# Side-chain swaps in an antibody against an SRP54 helical bundle protein

The binder, an antibody Fv, covered a helical surface on a bacterial signal recognition particle SRP54 helical bundle domain-containing protein. A strip of acidic side chains ran beside a leucine-rich patch, with basic residues along its edge. All structures and effects on binding described here were computed, and none has been tested by experiment.

Target sequence: MPKDLKDHLNELLKDTTDFAKDELINFISEAKGDSTDFVKRIGELTEKNVKRLALGKITRDEFKELMEDLLDLNKMQFHKISSDSKVRAQKIVNGITDLVLNKLLSLL

Starting design: VH: EVKLLESGGGLVQPGGSLKLSCAASGFSLNRGFMNWVRQAPGKGLEWIGEIRLSSDTINYTPSLKDKFIISRDNAKNTLYLQMIKVRSEDTALYYCVRKLRLLYMISSWGQGTLVTVSA VL: QAVVTQESALTTSPGETVTLTCRSSTGAVTEDNYINWVQEKPDHLFTGLIGGTSVRLPGVPARFSGSLIGDKAALTITGAQTEDEAIYFCALSSDTSIVFGGGTKLTVL

Folding the sequences together gives this model.
Amino acid sequence: MPKDLKDHLNELLKDTTDFAKDELINFISEAKGDSTDFVKRIGELTEKNVKRLALGKITRDEFKELMEDLLDLNKMQFHKISSDSKVRAQKIVNGITDLVLNKLLSLL
Amino acid sequence: EVKLLESGGGLVQPGGSLKLSCAASGFSLNRGFMNWVRQAPGKGLEWIGEIRLSSDTINYTPSLKDKFIISRDNAKNTLYLQMIKVRSEDTALYYCVRKLRLLYMISSWGQGTLVTVSA
Amino acid sequence: QAVVTQESALTTSPGETVTLTCRSSTGAVTEDNYINWVQEKPDHLFTGLIGGTSVRLPGVPARFSGSLIGDKAALTITGAQTEDEAIYFCALSSDTSIVFGGGTKLTVL
């Protein structure tokens, strides 16, 4: 449920207004609904790992490692999908990558 | 593109030693785990051990820990397996195998290098 | 130490659905350990199929799927093809080890 993720992001970030929480939630939701298997998995595992980070079950460095592994798997998949699916997958994955690795981690 | 290339196999006499190499490309040996796995002729797979790349923590199959030393050289992006006082039962194909931290996924296999222990 | 048990052999036909199973002596898969499926083809070519119990690895055909059935892991091939004739290893992975099963030889006739 998207409400659980937003609550976890609020707890993680202590209400900073500079992070686009709704944009990350929207990309995760879009990924989980995608017809492409690895895009669905990116969405599902990103959501799971954000929740685990917020609950203190994993450290910031461990979260970074998990997300880097997830993106490595994604790089290997792009050569196997159609041109239209590549554009959609690229947009979703780049959105998650930017928000998580470039922005979220810098605020923690 | 991830690739793993083992080398250093060959003929060795019982009681000898041999150092195997695994050259990694397409990723850096700085996170996750690298593993050595072997397959003796006509047998299944046997896990030898692993190195946790973030911490240099090494784990071995308990019965094998006195027979092998796992190490790495980050400058060369290379994993090693030192074989100690080899015996005939050590004849096998030796594989390096990547394991991700993510779900501990076994993600990549090398092609193997053959070690033959013969008097 | 965990023991991973698999069927020694199974036979199927092209177009049929076949399920290979994998049981760990330490019980159900947890957040601390996961099942992997690996295919061995001639000559000793190993290719990962499934990791994290149900996550298909890059390049693996959609006919391969991983799941849990009770306290067993399962590899299902939906619409088996002749090139799927191979040996399939189950492996239990954790942060400290990998434990391989004995392998299942799949024949496609």

Binder residues carry H: (heavy chain) or L: (light chain), and target residues have no prefix. Numbering is sequential along each chain rather than by an antibody scheme. Each step was compared with the parent, the best design up to that point.

## H:Arg31Phe and L:Ser54Ala

Together, H:Arg31Phe and L:Ser54Ala were computed to be strongly unfavorable. In CDR-H1, the arginine had formed salt bridges with Asp69 and Asp72, a hydrogen bond to the Glu68 backbone, and packing contacts with Glu65 and Glu68. Phenylalanine retained only the Glu65 contact. L:54 grazed Arg41 before and after, so the lost charge pairing was the likelier cause.

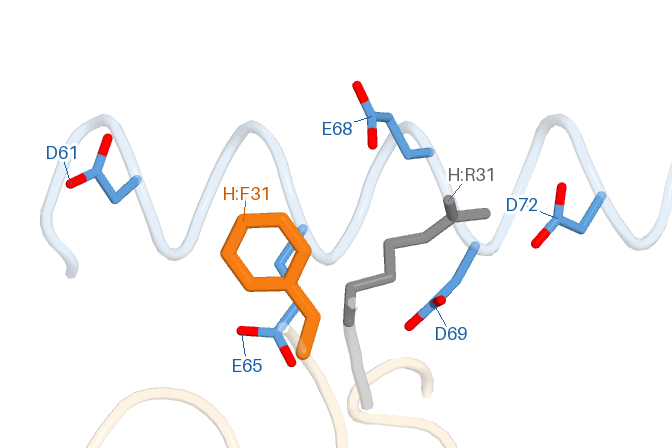
H:Arg31Phe beside Glu65, Glu68, Asp69 and Asp72, with the old side chain gray, the new one orange and target residues blue. Dashes in these pictures mark polar contacts in a single prediction; some don't hold up in repeat predictions, and the text doesn't count them.

## H:Arg101Met and L:Tyr34His

The pairing of H:Arg101Met with L:Tyr34His was computed to be unfavorable. Methionine preserved the CDR-H3 packing against Glu65 and Leu66 and the backbone bond to Asp69. Its neutrality ended a like-charge approach to the target's Arg52, but also a salt bridge with Glu62. L:34 lost a marginal contact with Lys48, and the bridge from L:Arg56 to Asp37 disappeared. Neither swap could be blamed alone.

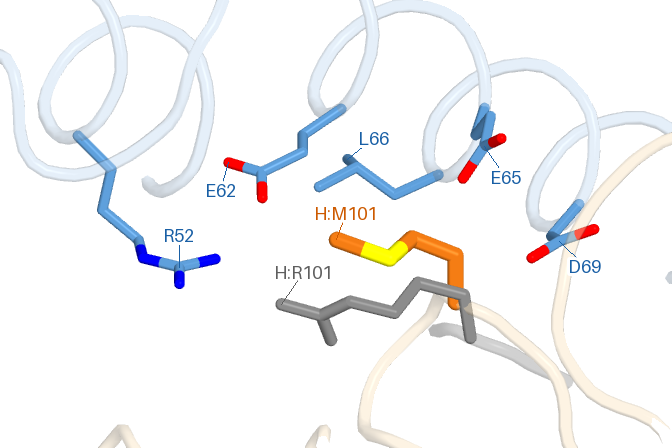
H:Arg101Met with the target's Arg52, Glu62, Glu65, Leu66 and Asp69.

## H:Arg52Asn

On its own, H:Arg52Asn was computed to be unfavorable. The shorter, neutral side chain gave up a CDR-H2 salt bridge with Glu65 and found no stable partner. A new hydrogen bond from H:Ser54 to that glutamate apparently did not compensate.

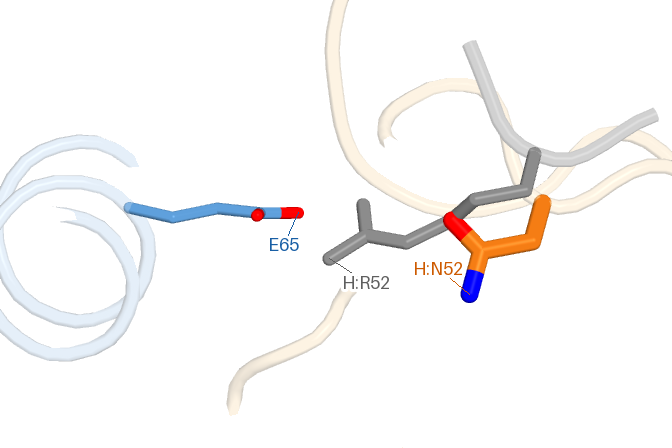
H:Arg52Asn near Glu65.

## H:Arg31Tyr and H:Leu103Tyr

Introducing H:Arg31Tyr and H:Leu103Tyr had a strongly unfavorable computed effect. The original residues had engaged the acidic strip and Leu45, respectively. The variant could not be placed reliably on the target, leaving its contacts unknown. Lost charge, added bulk or both may have been responsible.

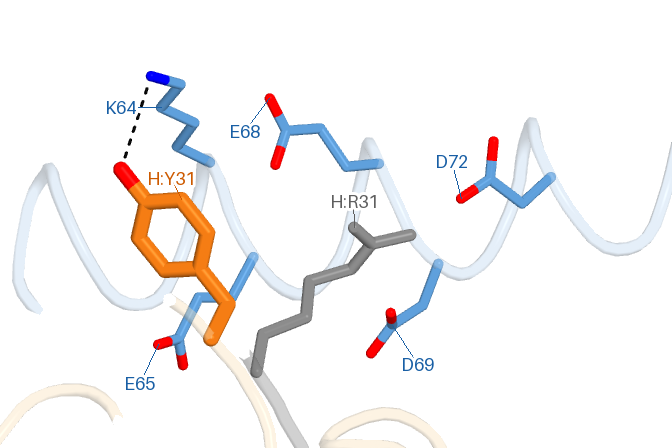
H:Arg31Tyr with Lys64, Glu65, Glu68, Asp69 and Asp72.

## H:Ser54Lys and H:Ser107Val

H:Ser54Lys with H:Ser107Val was computed to be favorable, and this variant became the parent. Neither serine had made a lasting target contact. The lysine lay against Glu65, while the CDR-H3 valine brushed Leu73 and Met76. Each suited its surroundings, a cation by an acid and a nonpolar group by a hydrophobic patch, but their contributions were not separated.

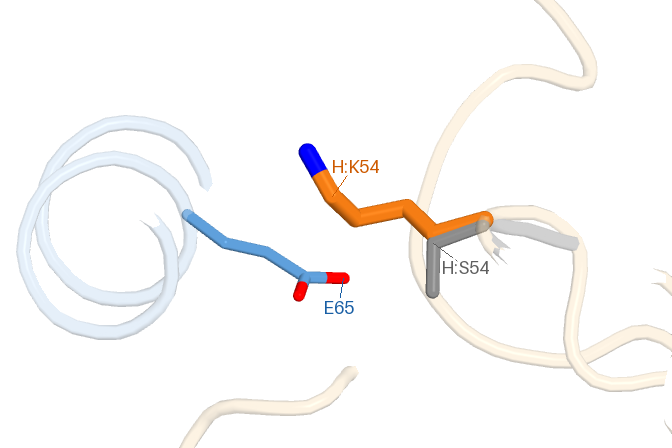
H:Ser54Lys beside Glu65.

## H:Lys54Asn

H:Lys54Asn was computed to be essentially neutral, so lysine was retained. A hydrogen bond to Glu65 replaced packing against the same residue, suggesting that this position did not require a positive charge.

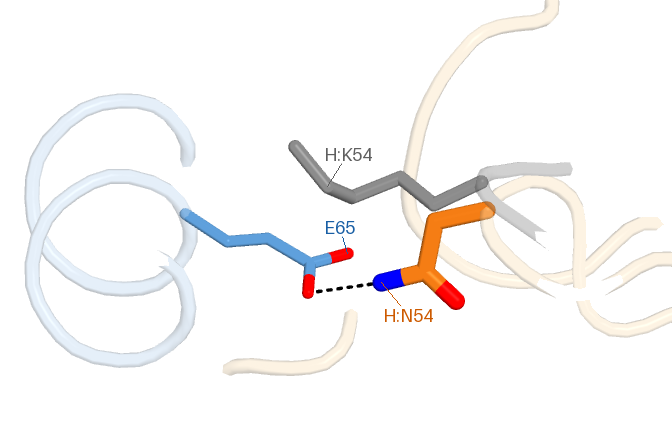
H:Lys54Asn beside Glu65.

## H:Leu100His and H:Arg101His

The adjacent swaps H:Leu100His and H:Arg101His were computed to be highly unfavorable. In the parent, the leucine rested on Asp69 and Leu73, and the arginine on Glu65 and Leu66. No dependable binding pose emerged for the variant. Polar, largely uncharged rings may have been poor substitutes for these flexible side chains.

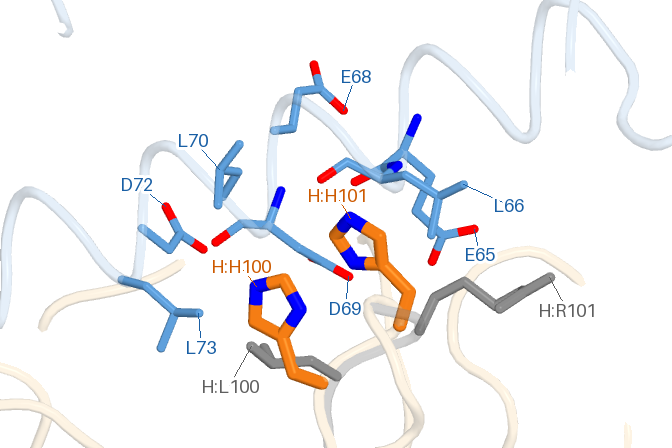
H:Leu100His and H:Arg101His, laid onto the parent's pose, with Glu65, Leu66, Asp69 and Leu73.

## H:Arg52Asn and H:Arg101Thr

Combining H:Arg52Asn with H:Arg101Thr gave an unfavorable computed result. Threonine kept the packing and backbone bond of H:101, hydrogen-bonded to Glu65 and removed the like-charge approach to the target's Arg52. However, H:52 again lost its salt bridge with Glu65. Since that swap had been unfavorable alone, it might account for the result.

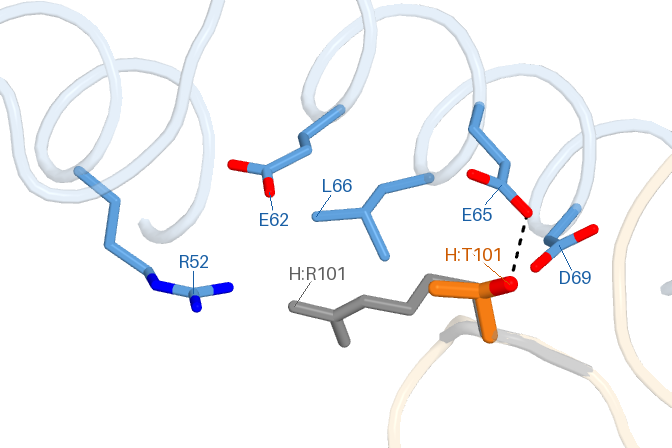
H:Arg101Thr with the target's Arg52, Glu62, Glu65, Leu66 and Asp69.

## L:Val55Phe

L:Val55Phe was computed to be favorable and was carried into the new parent. At this CDR-L2 position, valine had reached only Arg41. The aromatic ring kept that contact and extended to Phe38, Ile42, Leu45 and Leu73, probably burying hydrophobic surface that the smaller residue had left open.

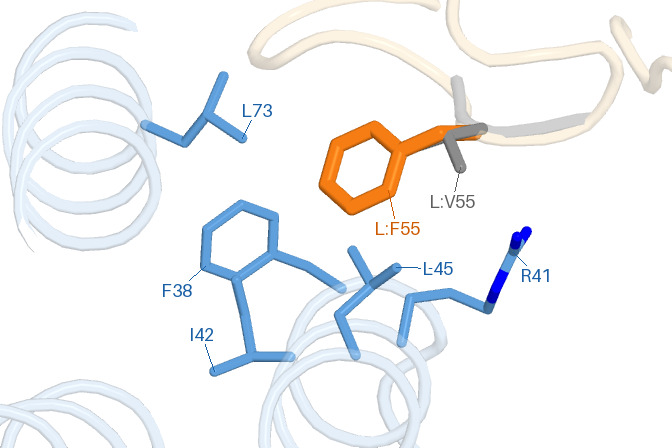
L:Val55Phe with Phe38, Arg41, Ile42, Leu45 and Leu73.

## H:Leu102Trp

The computed effect of H:Leu102Trp was strongly unfavorable. Tryptophan kept the leucine's contacts with Leu66, Asp69 and Leu70 and also reached Leu45 and Leu73. Meanwhile, H:Leu103 lost Leu45, H:Met105 lost Leu73 and L:Phe55 lost Ile42. The large ring seemed to gain its contacts by displacing its neighbors.

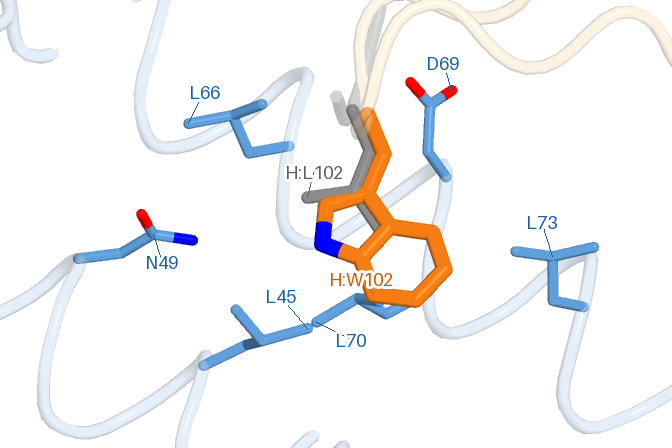
H:Leu102Trp among Leu45, Leu66, Asp69, Leu70 and Leu73.

## H:Lys54Val and H:Leu102Trp

H:Lys54Val together with H:Leu102Trp was also computed to be strongly unfavorable. Valine scarcely reached Glu65, where lysine had packed. Tryptophan again spread onto Leu45 and Leu73, while H:Met105 lost Leu73 and L:Phe55 lost Ile42 and Leu45. Given its effect alone, the tryptophan was probably the main cause.

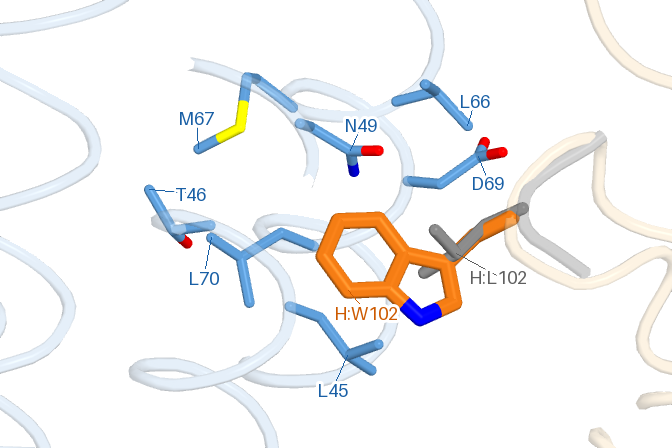
H:Leu102Trp with Leu45, Leu66, Asp69 and Leu70.

## H:Arg31Lys and L:Pro58Arg

This step, H:Arg31Lys plus L:Pro58Arg, was computed to be unfavorable. Lysine maintained the salt bridges with Asp69 and Asp72 but lost Glu68. The CDR-L2 proline had lain against Leu73, Met76 and Gln77, whereas arginine met only Met76, and L:Phe55 slipped off Ile42. Either swap could have contributed, and a regained bridge from H:Arg101 to Glu62 did not offset the losses.

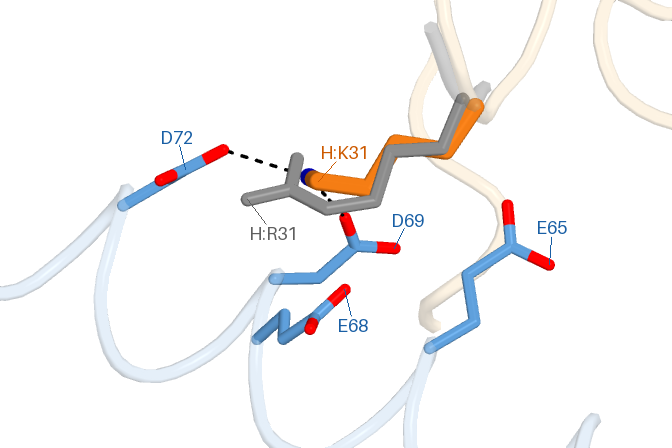
H:Arg31Lys with Glu65, Glu68, Asp69 and Asp72.

## H:Arg101Lys

H:Arg101Lys produced no appreciable computed change, and the parent was kept. Lysine preserved the packing against Glu65 and Leu66 and the backbone bond to Asp69, without the close approach to the target's Arg52. Either long, basic side chain appeared adequate.

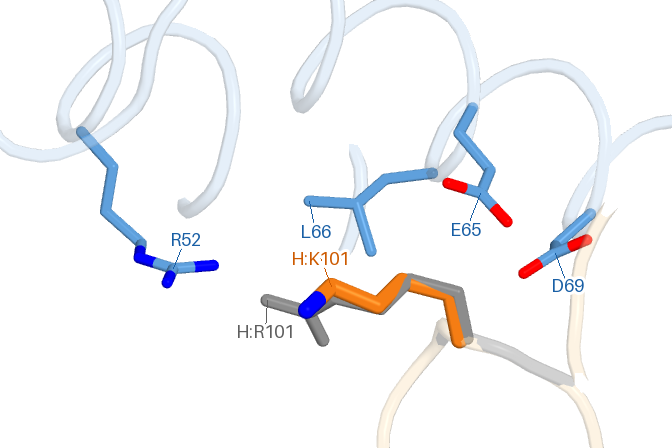
H:Arg101Lys with the target's Arg52, Glu65, Leu66 and Asp69.

## L:Phe55Leu and L:Pro58Arg

Made together, L:Phe55Leu and L:Pro58Arg were computed to be unfavorable. Leucine contacted only Arg41, as valine had, and arginine again kept only Met76 among the proline's partners. New polar contacts, from H:Arg101 to Glu62 and from the L:Arg56 backbone to Gln77, apparently could not replace the lost hydrophobic packing.

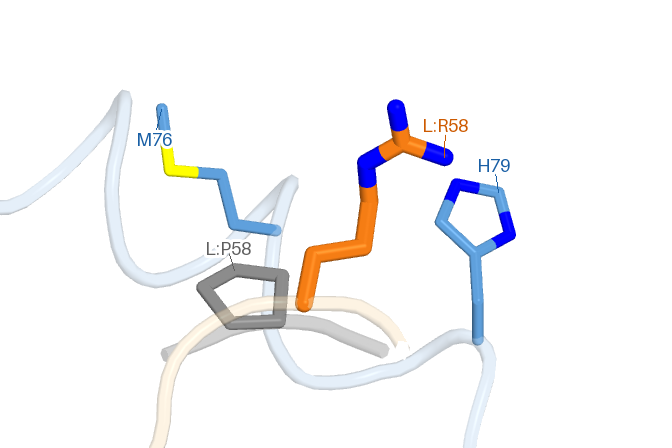
L:Pro58Arg near Met76 and His79, with the old binder laid onto the new pose.

## L:Glu31Asp

In CDR-L1, L:Glu31Asp was computed to be about neutral and was not adopted. The shorter acid reduced a salt bridge with Lys48 to a glancing contact, which suggested that this bridge contributed little.

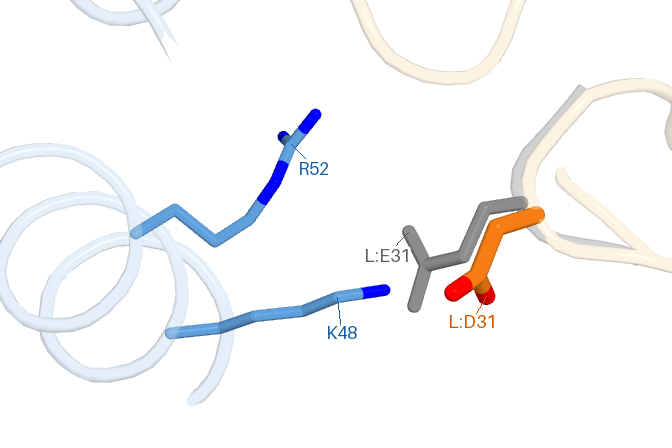
L:Glu31Asp near the target's Lys48 and Arg52.

## H:Arg98Tyr and H:Leu102Phe

A strongly unfavorable effect was computed for H:Arg98Tyr with H:Leu102Phe. Tyrosine gave up the CDR-H3 salt bridge with Asp72 and made no stable contact. Phenylalanine, like tryptophan, reached Leu45 and Leu73, while H:Met105 lost Leu73 and L:Phe55 lost Ile42. H:Arg31 also lost its bridge to Glu68. Both crowding and weaker charge pairing were plausible causes.

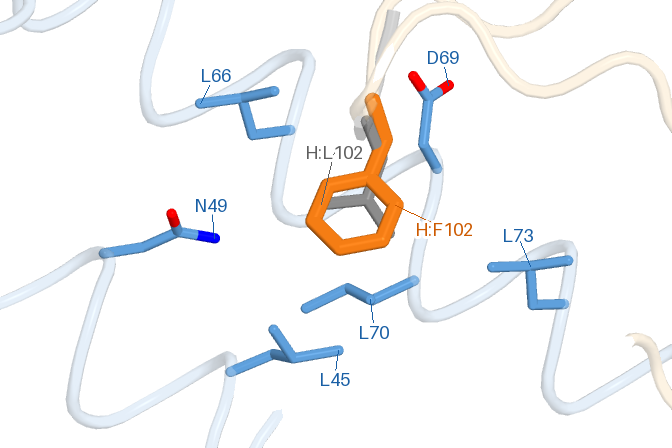
H:Leu102Phe among Leu45, Leu66, Asp69, Leu70 and Leu73.

## H:Leu102Gly

H:Leu102Gly was computed to be highly unfavorable. The backbone bond to Asp69 survived, but the packing against Leu66, Asp69 and Leu70 vanished, and H:Arg31 and H:Gly32 lost contact with Glu65. Glycine probably left a cavity and loosened the loop. Taken with the aromatic swaps, this pointed to a site closely matched to leucine's size.

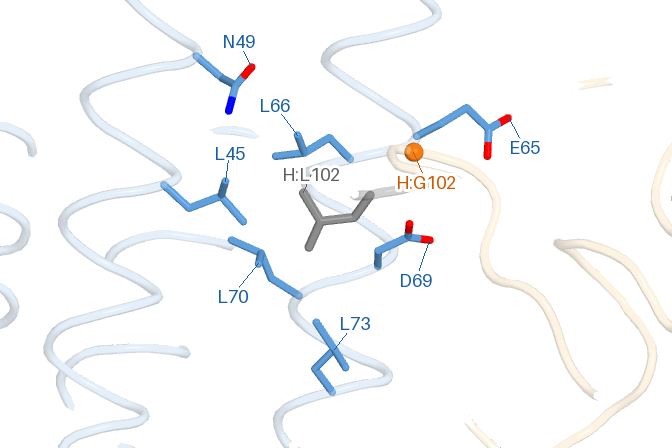
H:Leu102Gly with Leu45, Glu65, Leu66, Asp69, Leu70 and Leu73.

## L:Pro58Gln

The single swap L:Pro58Gln was computed to be unfavorable. Glutamine packed against Met76 and hydrogen-bonded to its backbone, but lost Leu73 and Gln77. L:Phe55 also lost Ile42, and H:Arg31 its bridge to Glu68. As with the arginine variants, a long polar side chain seemed to fit this patch less well than proline's compact ring.

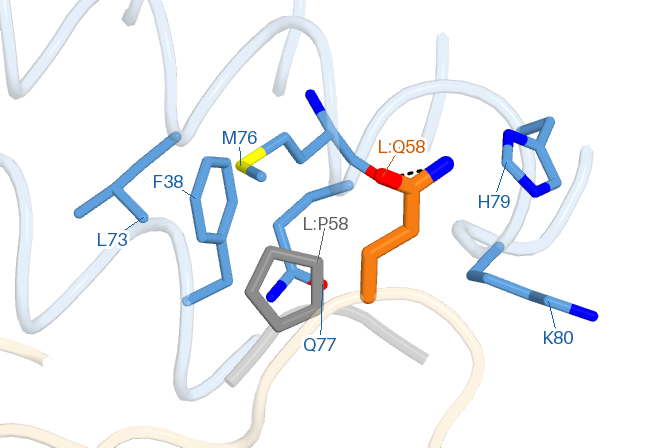
L:Pro58Gln with Phe38, Leu73, Met76 and Gln77.

## The resulting design

The best design carried H:Ser54Lys, H:Ser107Val and L:Val55Phe. Relative to the start, it was computed to be strongly favorable, and its interface was predicted with confidence.

Final design: VH: EVKLLESGGGLVQPGGSLKLSCAASGFSLNRGFMNWVRQAPGKGLEWIGEIRLKSDTINYTPSLKDKFIISRDNAKNTLYLQMIKVRSEDTALYYCVRKLRLLYMIVSWGQGTLVTVSA VL: QAVVTQESALTTSPGETVTLTCRSSTGAVTEDNYINWVQEKPDHLFTGLIGGTSFRLPGVPARFSGSLIGDKAALTITGAQTEDEAIYFCALSSDTSIVFGGGTKLTVL

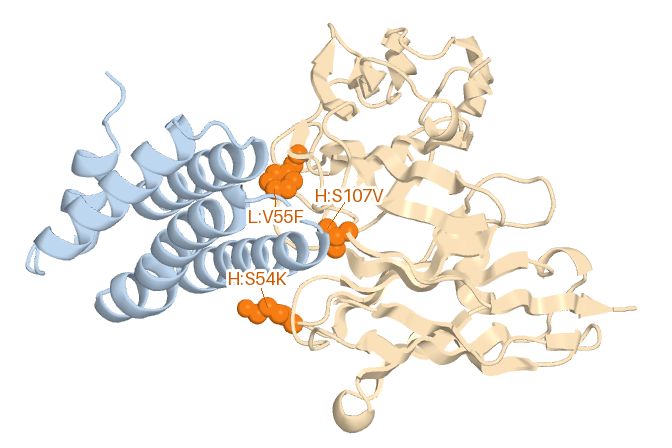
The final complex, with the target pale blue, the binder pale orange and side chains that differ from the start as orange spheres.

## What the target wants from a binder

Along the acidic strip of Glu65, Glu68, Asp69 and Asp72, the predictions favored arginine at H:31, H:52 and H:98. The evidence was most direct for H:52, since the others were changed only in pairs. H:101 accepted arginine or lysine, H:54 lysine or asparagine, and L:31 either acid.

On the hydrophobic patch, the predictions favored a side chain sized to each site: leucine at H:102 against Leu66 and Leu70, phenylalanine at L:55 against Phe38, Ile42, Leu45 and Leu73, and proline at L:58 against Leu73 and Met76. H:Leu100, H:Leu103 and H:Met105 completed this packing, though none was varied alone.

The predictions argued against removing the charges facing the acidic strip, placing long polar residues at L:58, and using an aromatic residue or glycine at H:102. Added bulk was predicted to help where it covered open hydrophobic surface, and to hurt where it appeared to crowd out neighboring contacts.